User: The target is nicotinamide-nucleotide amidase from Pseudomonadota: MSESPEKIAQQIADGLLEAGLMLATAESCTGGWVAKVLTDIAGSSEWFDRGFVTYSNTAKQEMLGVREQTLSEQGAVSEAVVKEMVVGALASSGASLALSVSGIAGPGGGSLEKPVGTVWFAWQRTGGPVQAACHHFSGDRDSVRRQAVIVALKGVLALL

The starting design is an 84-residue minibinder: SEEARQEAKRELMKENSLTMLNWALEYVESAKAKRDSGEISEEKAEAKFEEARRILRMLKRLARENEVSSEVIDYANDIEAYIN

The predicted pose of the binder on its target:
Amino acid sequence: MSESPEKIAQQIADGLLEAGLMLATAESCTGGWVAKVLTDIAGSSEWFDRGFVTYSNTAKQEMLGVREQTLSEQGAVSEAVVKEMVVGALASSGASLALSVSGIAGPGGGSLEKPVGTVWFAWQRTGGPVQAACHHFSGDRDSVRRQAVIVALKGVLALL
Amino acid sequence: SEEARQEAKRELMKENSLTMLNWALEYVESAKAKRDSGEISEEKAEAKFEEARRILRMLKRLARENEVSSEVIDYANDIEAYIN
């Protein structure tokens, strides 16, 4: 079994404090769960700036500057959209590191091209390249979301 | 101190906004080139320009609300002029 999200979050907290960095999150399918795990740590205001929960396409556009044509052409669960989400999260905050997550947790919403369990991620540190990944998780809605939280957190840790 | 933290936050917001402004400029440049070559229609190019304008308005609003350097607003205005 992978490490618990709480343990990963503590490692992130330690790394951000040591480096003097601030983190922002941009969540869709995880609904704020990544931010919840991070902010469960006492003192998190020292390294956690804010969380965006952009559950609708309109919210992605208005809050993070995700382009309407990218959403219509690629869909919300796509490499292009999570990259735009993470760029927008950094621009809209005082953070030096950000993550984004957009996916299909189920039980509905999947397609042949993007089955249930498809989740895209992006990470960016200020001044660096946008990194992205796609995972195909198994399990029910809660399990897909929980796995996505873990992957999102691991990607942050990898940049510290 | 709280003052130092807020100044550091404003500096990060400036840096991040300038990065997104560069991206918006590249997007506009690409749309202009594709329109000029005939790859996209005038209507499709205008839609892309309006998306860029929305981003520019967002970044200017954030800069004003957070007292971020006027450099962000000036650059956004330069890009708007370039679109027109």

How does it sit on the target?

Advisor: It uses two helices. Helix 1 runs along the target's E84 to S96 stretch and reaches R67, while helix 2 lies mainly against the target's L64 to Q69. All structures and binding outcomes here are computed, with none measured.

User: Comment on whether K to E at binder position 9 favours or disfavours binding.

Advisor: It strongly disfavours predicted binding. The binder's K9, on helix 1, forms a salt bridge with target D49 and touches G94, though it lies near the positive R50. The variant has no reliable pose, plausibly because glutamate turns attraction to D49 into repulsion. The start remains the reference, the design to beat.

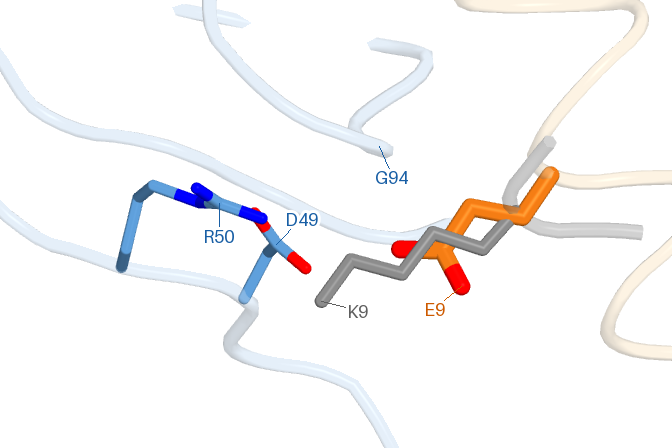
K to E at position 9, with the old side chain gray, the new one orange, and target D49, R50 and G94 blue. The close-ups each come from a single predicted structure, whose polar contacts are dashed; only those that persist from model to model count as bonds in the text.

User: What consequence does E to P at position 15, with L to R at 59, have?

Advisor: Predicted binding becomes much weaker. Binder E15 rests on target T126, and binder L59 grazes A91. The variant cannot be placed confidently. Proline may disrupt helix 1, but this round cannot separate the two changes.

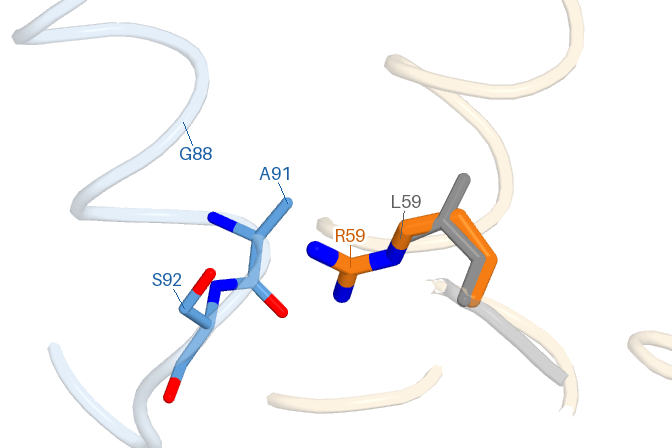
L to R at position 59, overlaid on the earlier pose near target G88, A91 and S92.

User: Can N to A at position 16 out-bind the reference?

Advisor: No, it is predicted to tie, and is set aside. Binder N16 hydrogen-bonds to target T126 and the backbone of L90 and A95. Alanine gives up those bonds and sits against L90 and A91, so nonpolar contact may compensate.

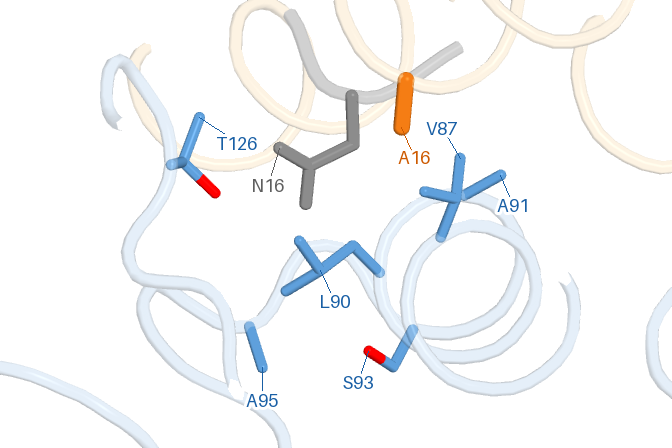
N to A at position 16, with target L90, A91, A95 and T126.

User: In which direction does K to L at position 9, with E to S at 51, push binding?

Advisor: Sharply downward in the prediction, with no dependable pose. Leucine cannot keep the salt bridge to target D49, and serine may be too small to cover target R67, E68 and Q69 as binder E51 does. Either could be responsible.

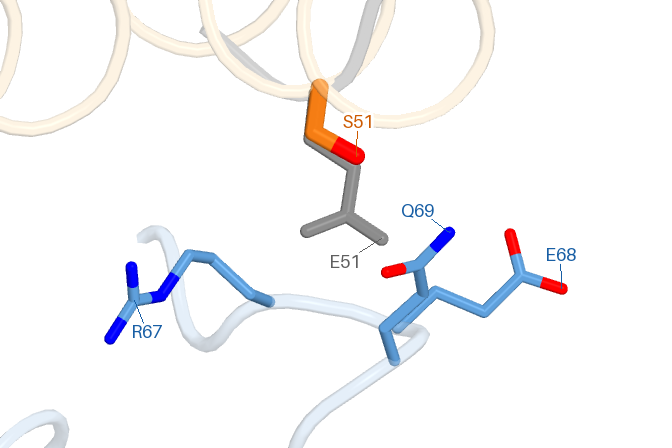
E to S at position 51, overlaid on the earlier pose beside target R67, E68 and Q69.

User: Tag N to D at position 16, with I to V at 55, as better, worse or tie.

Advisor: Worse, by a large predicted margin, and its placement is uncertain. Aspartate cannot donate hydrogen bonds as binder N16 does, and would put a charge beside target L90. Valine shortens a side chain that only brushes target G65 and R67. Neither effect is isolated.

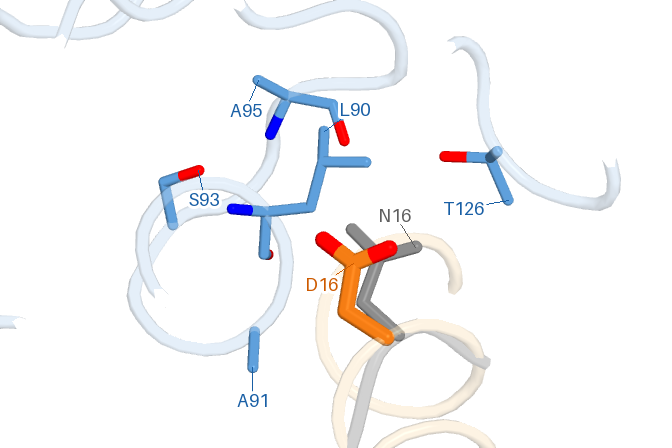
N to D at position 16, overlaid on the earlier pose near target L90, A95 and T126.

User: Does E to D at position 51 favour or disfavour binding?

Advisor: It strongly favours predicted binding, and this variant becomes the reference. On helix 2, aspartate keeps glutamate's contacts with target R67, E68 and Q69, and hydrogen-bonds to the backbone of E68 as well as Q69. The shorter side chain seems to fit that backbone better, despite E68's nearby negative charge. Binder K44 and A47 also gain contact with target Q69.

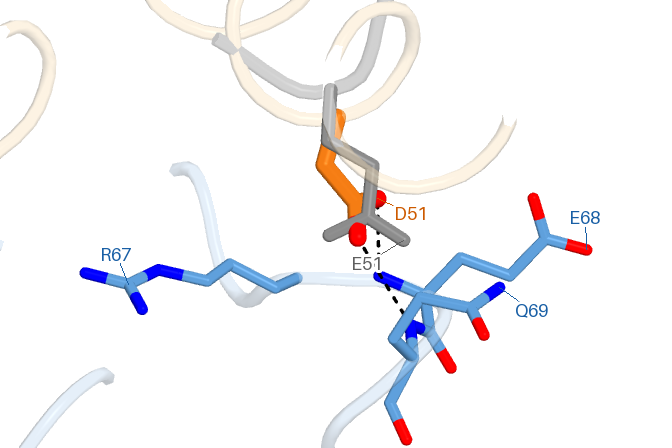
E to D at position 51, with target R67, E68 and Q69.

User: What does I to Y at position 55 do to binding?

Advisor: Modelled binding becomes much weaker. Binder I55 lies against target G65, and the variant finds no convincing pose. Where the helix approaches a glycine so closely, there is probably no room for a ring.

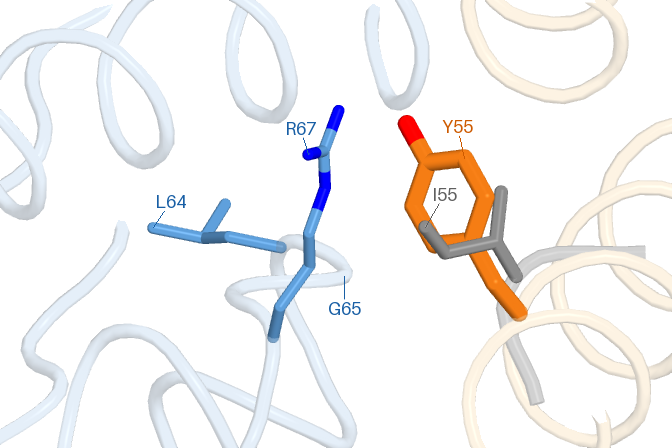
I to Y at position 55, overlaid on the earlier pose by target L64, G65 and R67.

User: Can Y to F at position 27 beat the reference?

Advisor: No, it is predicted to fall short. Both rings rest on target R67, but elsewhere binder L12 loses target S96 and binder K44 loses its bond to Q69. The local contacts do not explain why removing the hydroxyl matters.

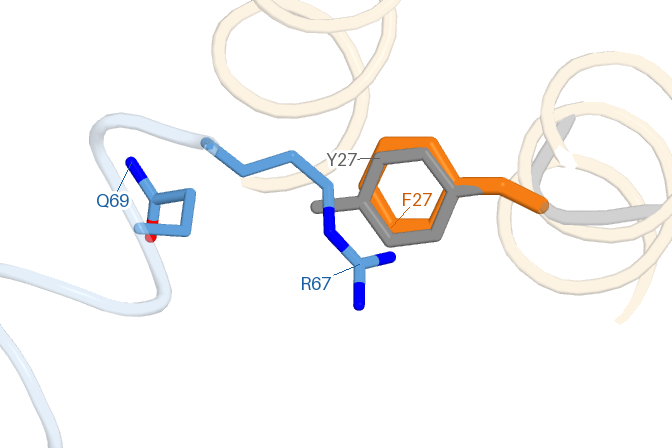
Y to F at position 27, with target R67 and Q69.

User: Which way does A to T at position 47 move binding?

Advisor: Downward, in the model. Binder A47 sits against target Q69, which threonine hardly touches. Threonine's branching close to the backbone may suit helix 2 poorly.

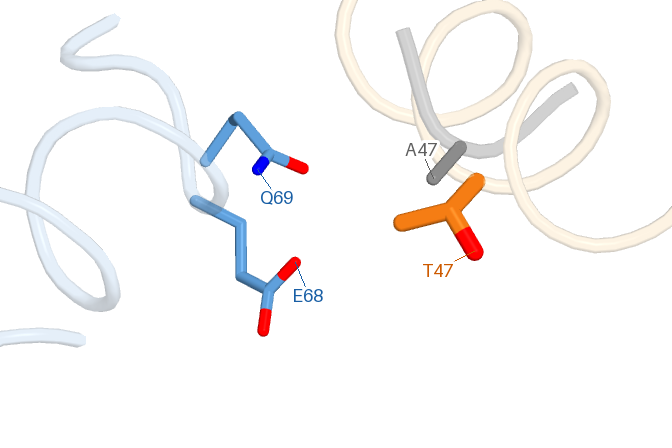
A to T at position 47, with target E68 and Q69.

User: Is A to D at position 47 better, worse or a tie?

Advisor: A predicted tie, so alanine stays. Aspartate preserves the contact with target Q69, suggesting that threonine's problem is shape more than size.

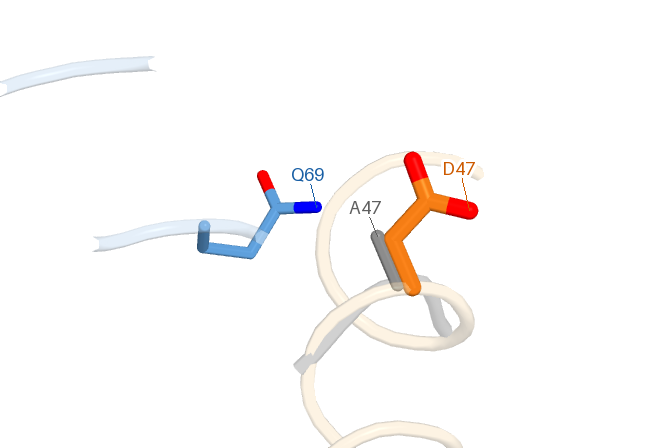
A to D at position 47, with target Q69.

User: Comment on K to N at position 44 together with D to R at 51.

Advisor: The pair strongly disfavours predicted binding. Binder position 44 loses a hydrogen bond to target Q69 and a salt bridge with E73. Binder R51 leaves the target's E68 and Q69 backbone for Q61, and the pose shifts. Both changes remove polar contacts, so both may contribute.

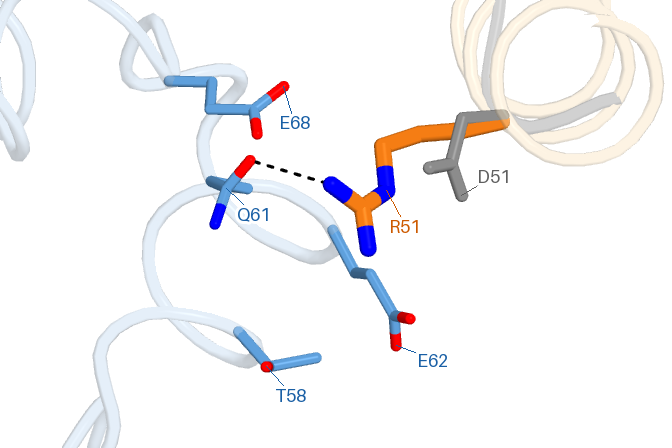
D to R at position 51, with the old binder overlaid on the new pose near target Q61, E62 and E68.

User: What consequence does L to R at position 12 have?

Advisor: Predicted binding becomes stronger, and R12 joins D51 in the reference. Leucine touches target S96. Arginine keeps that contact, adds G94 and hydrogen-bonds to its backbone, so a larger side chain appears to cover this loop better.

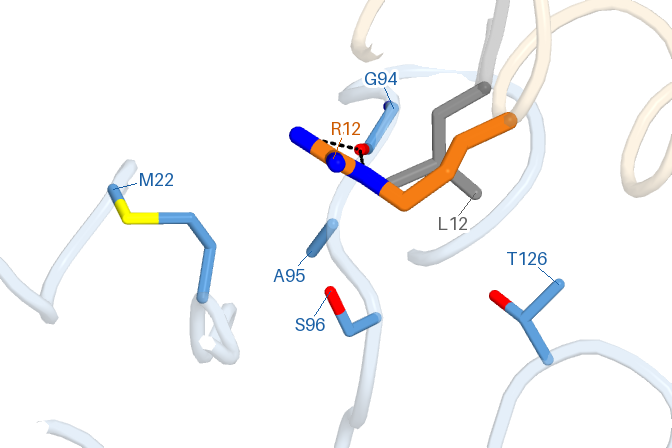
L to R at position 12, with target G94, A95 and S96.

User: Can N to W at position 16 out-bind the reference?

Advisor: No, it falls far short in the prediction. Binder N16 is tucked among target L90, A91, A95 and T126. Tryptophan yields no trustworthy pose, probably because it overfills that space.

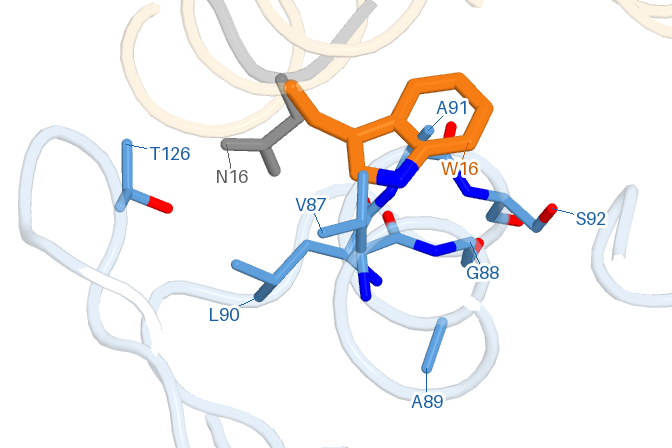
N to W at position 16, overlaid on the earlier pose near target L90, A91 and T126.

User: In which direction does N to A at position 16, with Y to D at 27, push binding?

Advisor: Upward, by prediction, and both enter the reference. Binder A16 again gives up hydrogen bonds while touching target L90 and A91. Binder D27 replaces a ring's contact with target R67 by a salt bridge. Since alanine alone ties in an earlier round, the charge pair is the likelier cause, although that comparison uses a different reference.

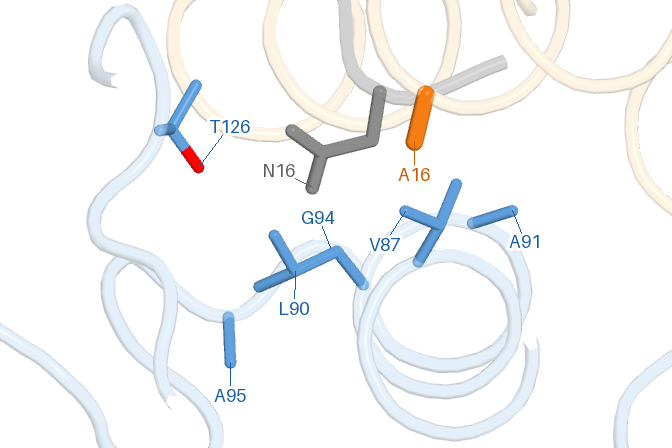
N to A at position 16, with target V87, L90, A91 and T126.

User: Tag M to F at position 58 as better, worse or tie.

Advisor: Tie, as computed, so methionine stays. Both side chains lie on target L64 and G65. Phenylalanine adds M63, but binder R12 and R54 each lose a bond to the target backbone, perhaps cancelling the gain.

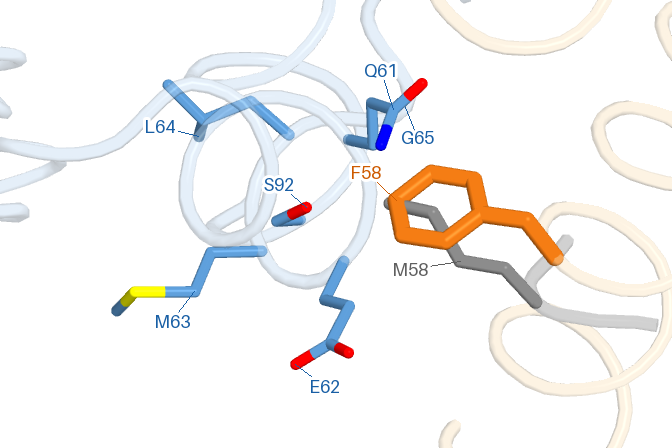
M to F at position 58, with target M63, L64 and G65.

User: Does R to F at position 12, with D to Y at 51, favour or disfavour binding?

Advisor: It heavily disfavours modelled binding. Binder F12 touches target S96 and T126 but lacks arginine's bonds to the G94 and A95 backbone. Binder Y51 bonds to the backbone of target V66 instead of E68, while binder R54 loses its hold on Q61 and V66. This round alone cannot apportion the loss.

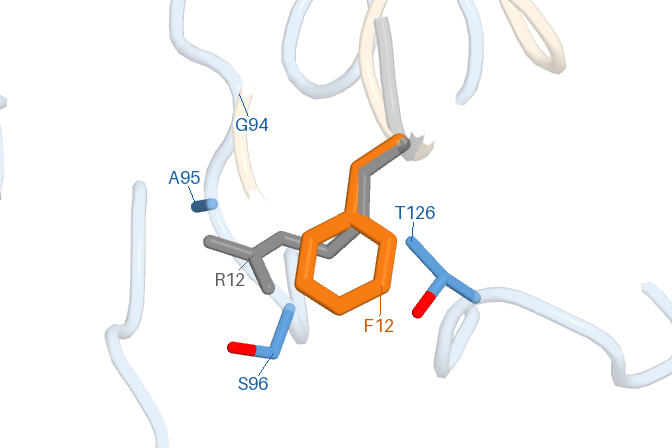
R to F at position 12, with target G94, A95, S96 and T126.

User: What consequence does R to F at position 12 have alone?

Advisor: Essentially none; predicted binding is about the same, and arginine stays. Phenylalanine covers target G94, S96 and T126 without hydrogen bonds, suggesting that coverage is what counts here. It also points to binder Y51 as the main problem in the previous round.

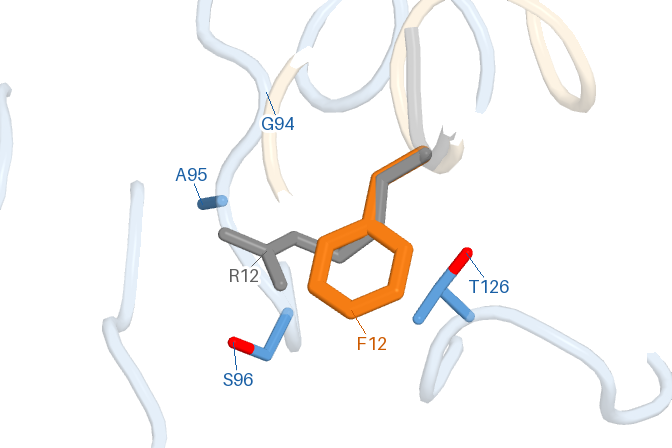
R to F at position 12 alone, with target G94, A95, S96 and T126.

User: Which design is best overall?

Advisor: The one carrying L to R at 12, N to A at 16, Y to D at 27 and E to D at 51: SEEARQEAKRERMKEASLTMLNWALEDVESAKAKRDSGEISEEKAEAKFEDARRILRMLKRLARENEVSSEVIDYANDIEAYIN

It is predicted to bind far better than the start, with a confidently modelled interface.

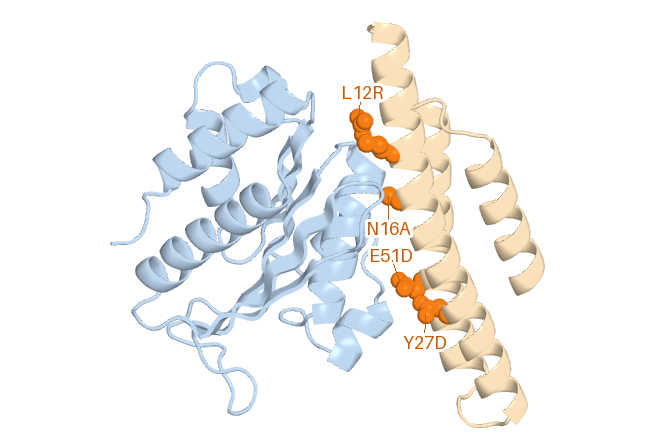
The final complex, with the target pale blue, the binder pale orange and side chains that differ from the start as orange spheres.

User: What does this target want from a binder?

Advisor: The predictions favour aspartate at binder position 51, against the backbone of target E68, and probably another at 27, paired with target R67. They favour a large side chain at 12, arginine or phenylalanine, over the target's G94 to S96 loop, and a compact neutral one at 16, alanine or asparagine.

Binder T19, M20 and W23 cover the target helix around V87, and binder R54 bonds to the backbone of Q61 and V66, though these positions are untested. Binder position 58 accepts methionine or phenylalanine, and 47 accepts alanine or aspartate.

The predictions argue against glutamate at 9, bulky rings at 16 or 55, phenylalanine at 27 and threonine at 47. Proline at 15 and arginine or tyrosine at 51 also look unfavourable, though they appear only in paired changes.